The target is a DUF3168 domain-containing protein from an Anaerolineae bacterium.

Target sequence: MTTKAVADWLIATVESDLSVADCKKGWPAFDRPDIAAGAYIDWNTTNPMYGERVSASIDRWETQFNLLVVTANEVALWAMLDLMETMAETRTAATISSKGTRIRFAPIERADNPFANNALRYAAQTTIQFVR

Starting minibinder sequence: SAAERAMRIFRKLRRALRQSRDNEEAREAVQELLRFFLKFLQGNAPGESPGRVKFDEDKLDKFFDELERLRRRFGLDDDDDDDQ

All structures and changes in binding described here are computational predictions, and none has been confirmed by measurement.

## Variant 1

In the binder's first helix, R14 forms a salt bridge with target D82, lies against L83 and hydrogen-bonds to T86. In its second, Q31 bonds to the target's S16 backbone. Applying R14->L/Q31->R is predicted to weaken binding sharply, so the starting design remains the incumbent. R31 still bonds to target S16, but leucine only grazes D82 and L83. Losing the charge pair is a likely cost.

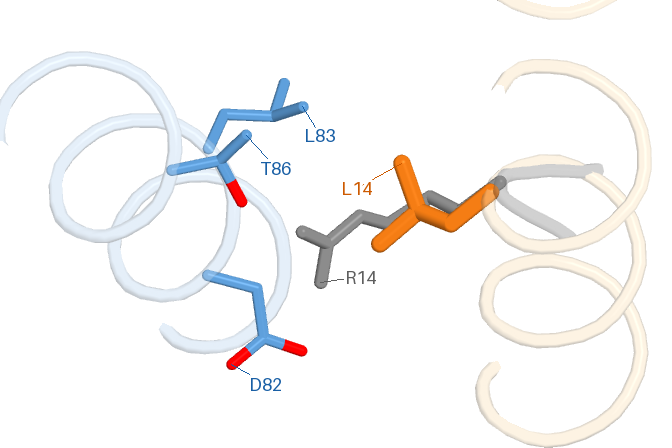
R14->L beside target D82, L83 and T86, with the old side chain gray, the new one orange and target residues blue. In every panel, a dashed line is a polar contact in that particular model; some don't hold up in repeat predictions, and the text doesn't count them.

## Variant 2

Q31->S/F55->L alters the binder's link to target S16 and a loop phenylalanine resting on target V75. The computed verdict is a large loss, and the incumbent stays. Serine makes no lasting contact and leucine hardly reaches V75, suggesting that both are too small.

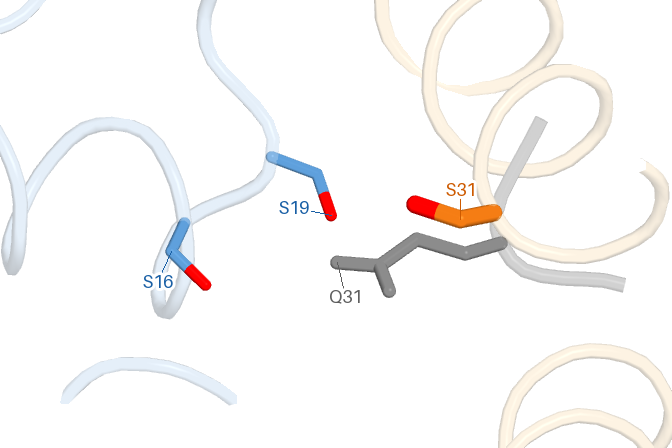
Q31->S with target S16 and S19.

## Variant 3

F10->M/P46->N replaces a first-helix ring covering target A79, D82 and L83, and a loop proline against target Y122. Modelled in complex, the variant appears a much weaker binder and is set aside. Methionine keeps only A79 and L83, while asparagine merely brushes target A72. Binder N44 and G51 lose their backbone bonds to target N73 and E74, perhaps because proline helps shape the loop.

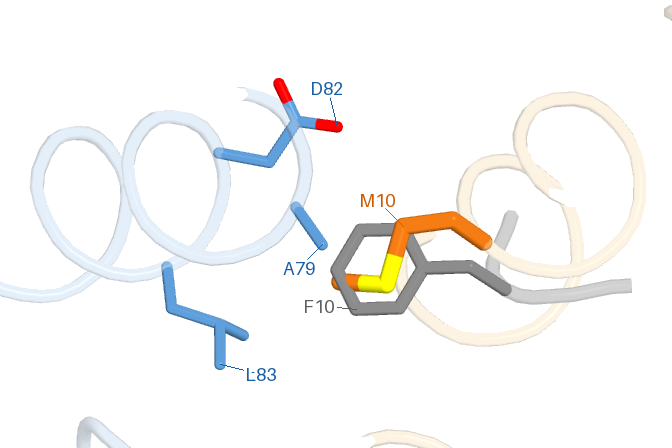
F10->M with target A79, D82 and L83.

## Variant 4

L41->N/P50->A changes a second-helix leucine that contacts target V75 and A76 and bonds through its backbone to N73, along with a loop proline grazing target E74. This variant is dropped, with far worse predicted binding. No reliable complex emerges, so new contacts cannot be read. A polar amide plausibly suits the nonpolar V75 and A76 poorly.

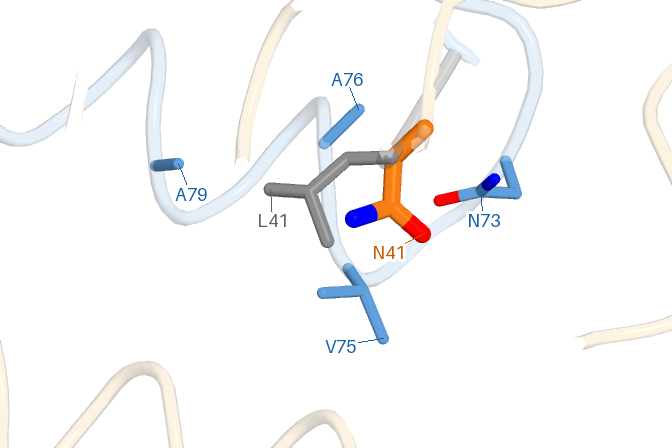
L41->N with target N73, V75, A76 and A79.

## Variant 5

P46->Y/F55->M exchanges the binder's loop contacts with target Y122 and V75, respectively. The variant shows greatly reduced binding in the prediction and is not kept. Neither new side chain holds on to the target, and binder N44 loses its bond to target N73. Hydrophobic character alone seems insufficient in this loop.

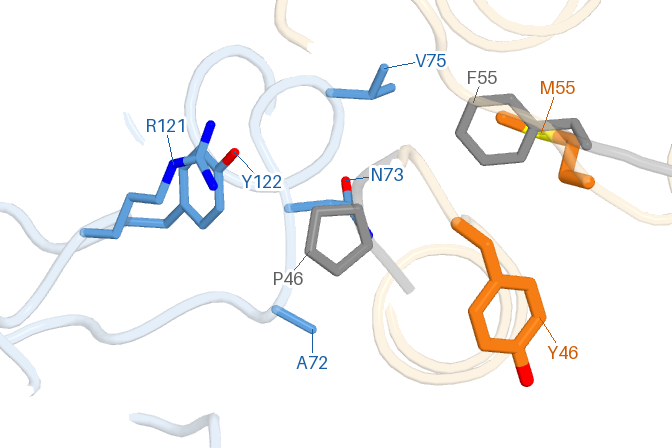
P46->Y/F55->M with target A72, N73, V75, R121 and Y122.

## Variant 6

Binder F10 covers target A79, D82 and L83, while V53, in the loop, lies along target N73, E74 and V75. With F10->V/V53->S, binding is expected to fall steeply, leaving the incumbent in place. The model cannot place the binder with confidence. Both mutations remove nonpolar surface, which may loosen two parts of the interface at once.

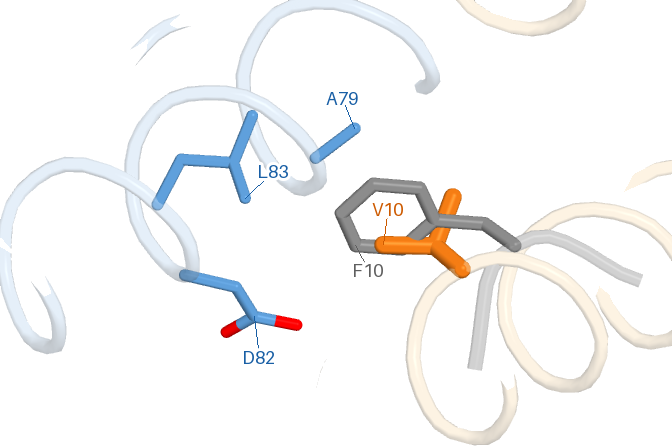
F10->V with target A79, D82 and L83.

## Variant 7

F10->Q/Q42->L replaces the same ring and a second-helix glutamine that touches target T71 and bonds to the A72 backbone. The predicted result is a heavy loss, and neither mutation is retained. The binding geometry is again uncertain. Glutamine may match target A79 and L83 poorly, and leucine's side chain cannot hydrogen-bond.

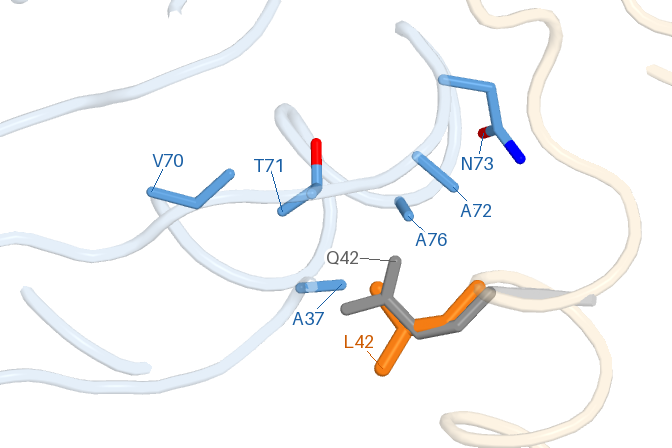
Q42->L, laid onto the earlier design's pose, with target A37, V70, T71, A72, N73 and A76.

## Variant 8

F10->Y/P46->S adds a hydroxyl to the ring over target A79, D82 and L83, and removes the proline beside target Y122. The modelled variant seems a far weaker binder, so the incumbent stands. Tyrosine gains a hydrogen bond to D82 but leaves L83, and serine finds no stable partner. Binder Q31, N44 and G51 also lose hydrogen bonds, which one new bond apparently cannot offset.

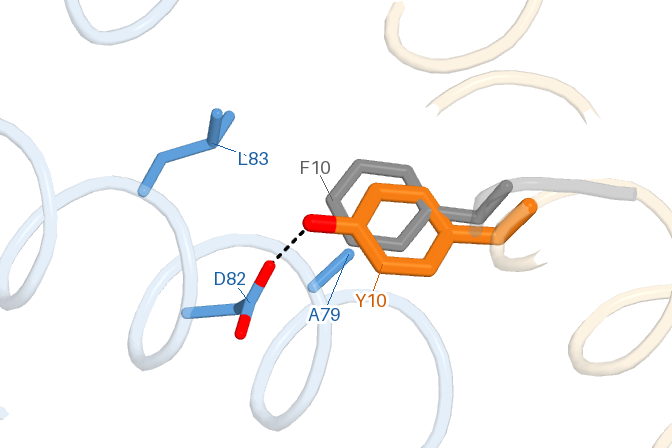
F10->Y with target A79, D82 and L83.

## Variant 9

L38->Y/L41->S changes two second-helix leucines: L38 lightly touches target L18, S19, A79 and L83, and L41 sits against target V75 and A76. The variant is discarded as a much poorer predicted binder. It yields no trustworthy complex. Tyrosine may crowd its site, while serine, like asparagine earlier, removes nonpolar bulk from position 41.

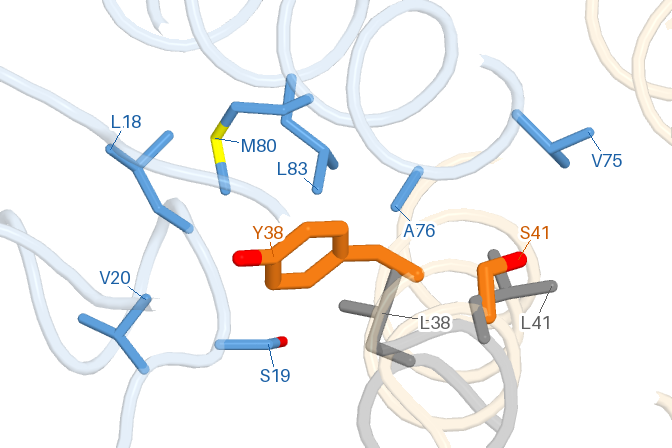
L38->Y/L41->S with target L18, S19, V20, V75, A76, M80 and L83.

## Variant 10

A3->R/F55->Y alters two binder residues near target V75, which first-helix A3 skims and F55 rests upon. The variant shows reduced computed binding and is not adopted. Both new residues contact V75, but binder M7 loses target W78, and binder G51 loses its bond to target E74. The larger side chains may displace their neighbours.

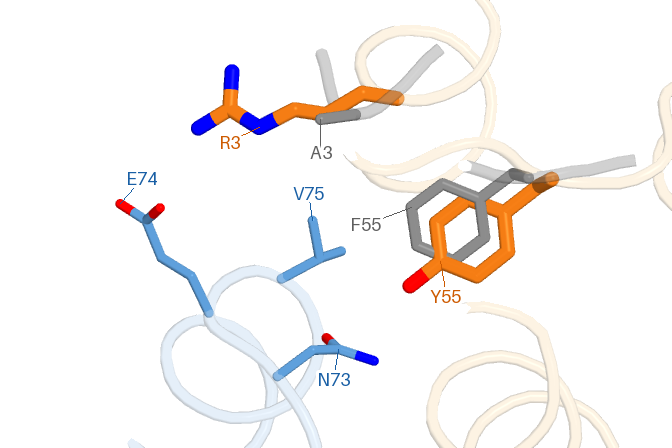
A3->R/F55->Y with target N73, E74 and V75.

## Variant 11

Binder F10 lies over target A79, D82 and L83, and Q42 engages target T71 and A72. If F10->W/Q42->M is applied, predicted binding goes down, and the incumbent holds. Tryptophan keeps A79 and L83 and hydrogen-bonds to D82. Methionine touches target A37, T71 and M80 but gives up the A72 bond. Binder Q31, N44 and G51 lose bonds too, so the added contacts seem to come at the expense of polar ones.

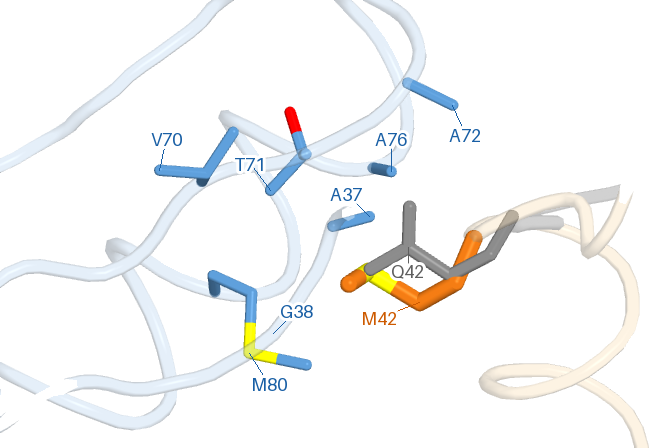
Q42->M with target A37, G38, V70, T71, A72, A76 and M80.

## Variant 12

L17->R/N44->V changes a first-helix leucine with no persistent target contact and a loop asparagine whose backbone bonds to target N73. The computed verdict is a gain, and this variant becomes the incumbent. Binder R17 reaches the backbone of target D17, and V44 preserves the N73 bond. Binder L34 and L38 now meet target S19 and M80, although R14 loses target T86 and L41 loses target V75. Arginine's long reach may help, but neither mutation is tested alone.

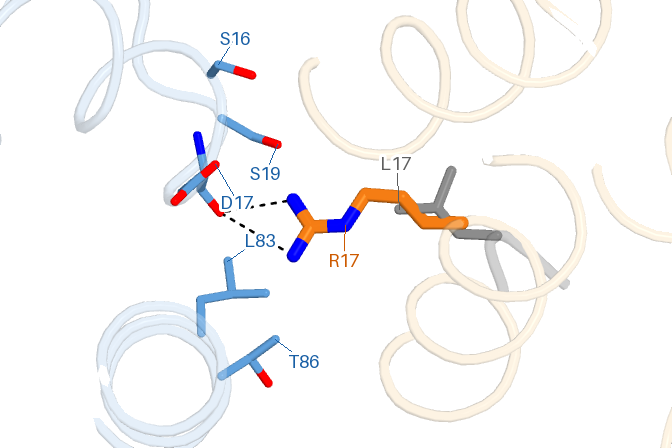
L17->R with target S16, D17, S19, L83 and T86.

## Variant 13

R35->Y/Q42->N alters two second-helix residues: R35 leans on target S19, and Q42 engages target T71 and the A72 backbone. In the model the variant appears a stronger binder, so it becomes the incumbent, carrying R17 and V44 with it. Y35 contacts target A21 and makes a backbone hydrogen bond to S19, while binder Q31 loses its own bond to S19. N42 keeps both earlier contacts and adds target A37, and binder P46 gains target N73. The shorter amide may allow a closer fit.

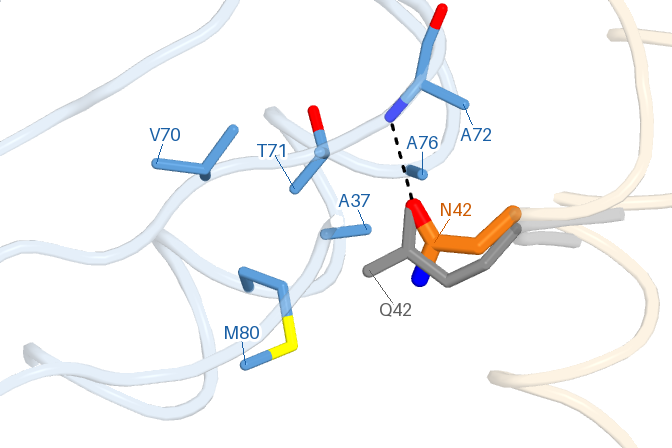
Q42->N with target A37, V70, T71, A72, A76 and M80.

## Variant 14

V44->A/F55->N changes the loop valine bonded to target N73 and the ring on target V75. The variant is rejected, as it is predicted to bind worse than the incumbent. Alanine loses the bond, asparagine leaves V75, and binder P46 and V53 both slip from N73. Since the bond at position 44 uses the backbone, its loss suggests a shifted loop.

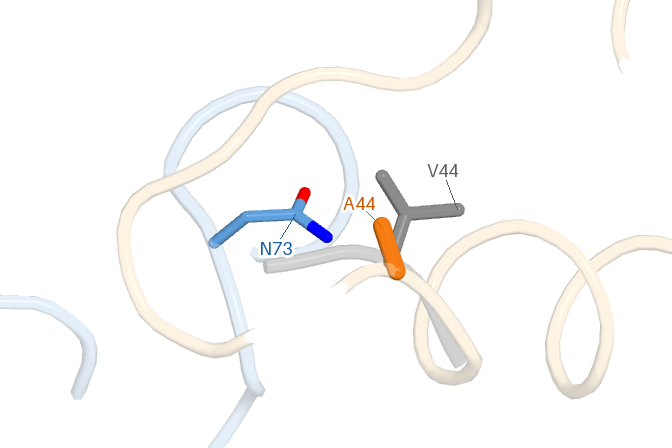
V44->A with target N73.

## Variant 15

Y35->R/F64->Y restores arginine where tyrosine engages target S19 and A21, and alters a third-helix residue with no regular target contact. The variant shows essentially unchanged predicted binding, and the incumbent is kept. R35 touches both S19 and A21, binder Q31 regains its bond to S19, and Y64 stays off the target. The recovered bond may compensate for the one lost at position 35.

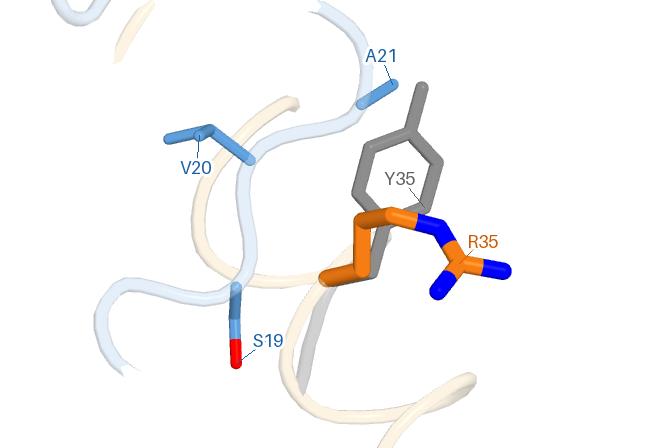
Y35->R with target S19, V20 and A21.

## Variant 16

Y35->R/D65->A again replaces the tyrosine at target S19 and A21, now alongside a third-helix aspartate that does not engage the target. With this pair, binding is expected to stay about level, so the incumbent remains. R35 and Q31 behave as before, and A65 makes no steady contact. Binder R17 adds a bond to the target's S16 backbone, while P46 loses target N73. Both reversions suggest that the gain in variant 13 owes more to N42 than to Y35.

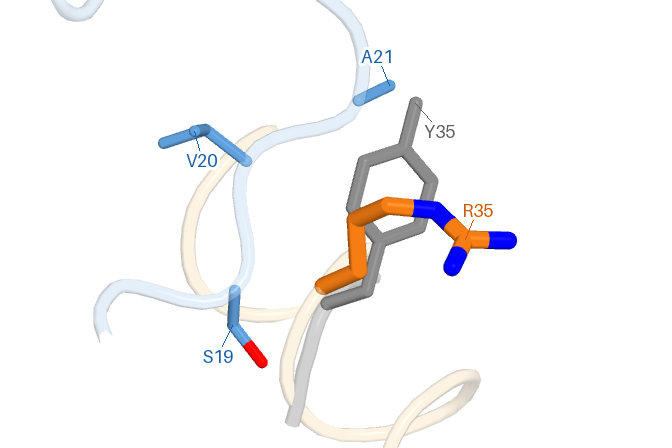
Y35->R with target S19, V20 and A21.

## The final design and what the target favors

The best design is variant 13, which carries L17->R/R35->Y/Q42->N/N44->V. Its interface is modelled with confidence, and it is predicted to bind far better than the starting design.

Final sequence: SAAERAMRIFRKLRRARRQSRDNEEAREAVQELLYFFLKFLNGVAPGESPGRVKFDEDKLDKFFDELERLRRRFGLDDDDDDDQ

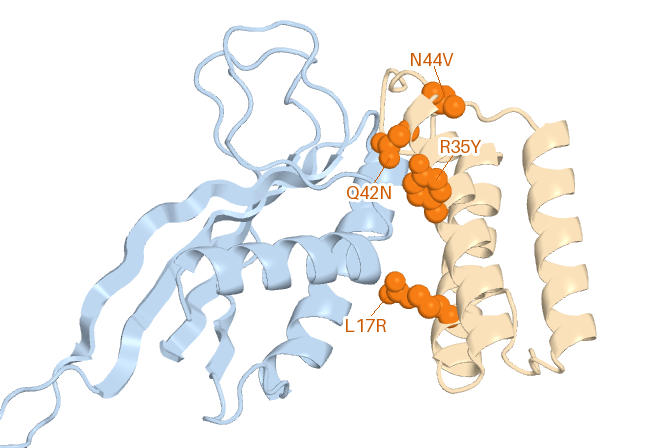
The final complex, with the target pale blue, the binder pale orange and side chains that differ from the start as orange spheres.

The predictions favor nonpolar cover along the target helix from V75 to L83, supplied by binder M7, F10, L38, L41, V53 and F55. Polar contacts flank this patch: R14 pairs with target D82, while R17, Q31 and N42 reach the target backbone at D17, S16 and A72. Position 35 accepts tyrosine or arginine. In the loop, the favored design has V44 bonded through its backbone to target N73, and P46 against target N73 and Y122.

Because mutations come in pairs, individual blame is uncertain, but every variant replacing F10, L41, P46 or F55 is predicted to bind worse, even when one aromatic ring replaces another. The predictions therefore favor keeping these residues, and avoiding both the loss of the charge at position 14 and nonpolar side chains at position 42.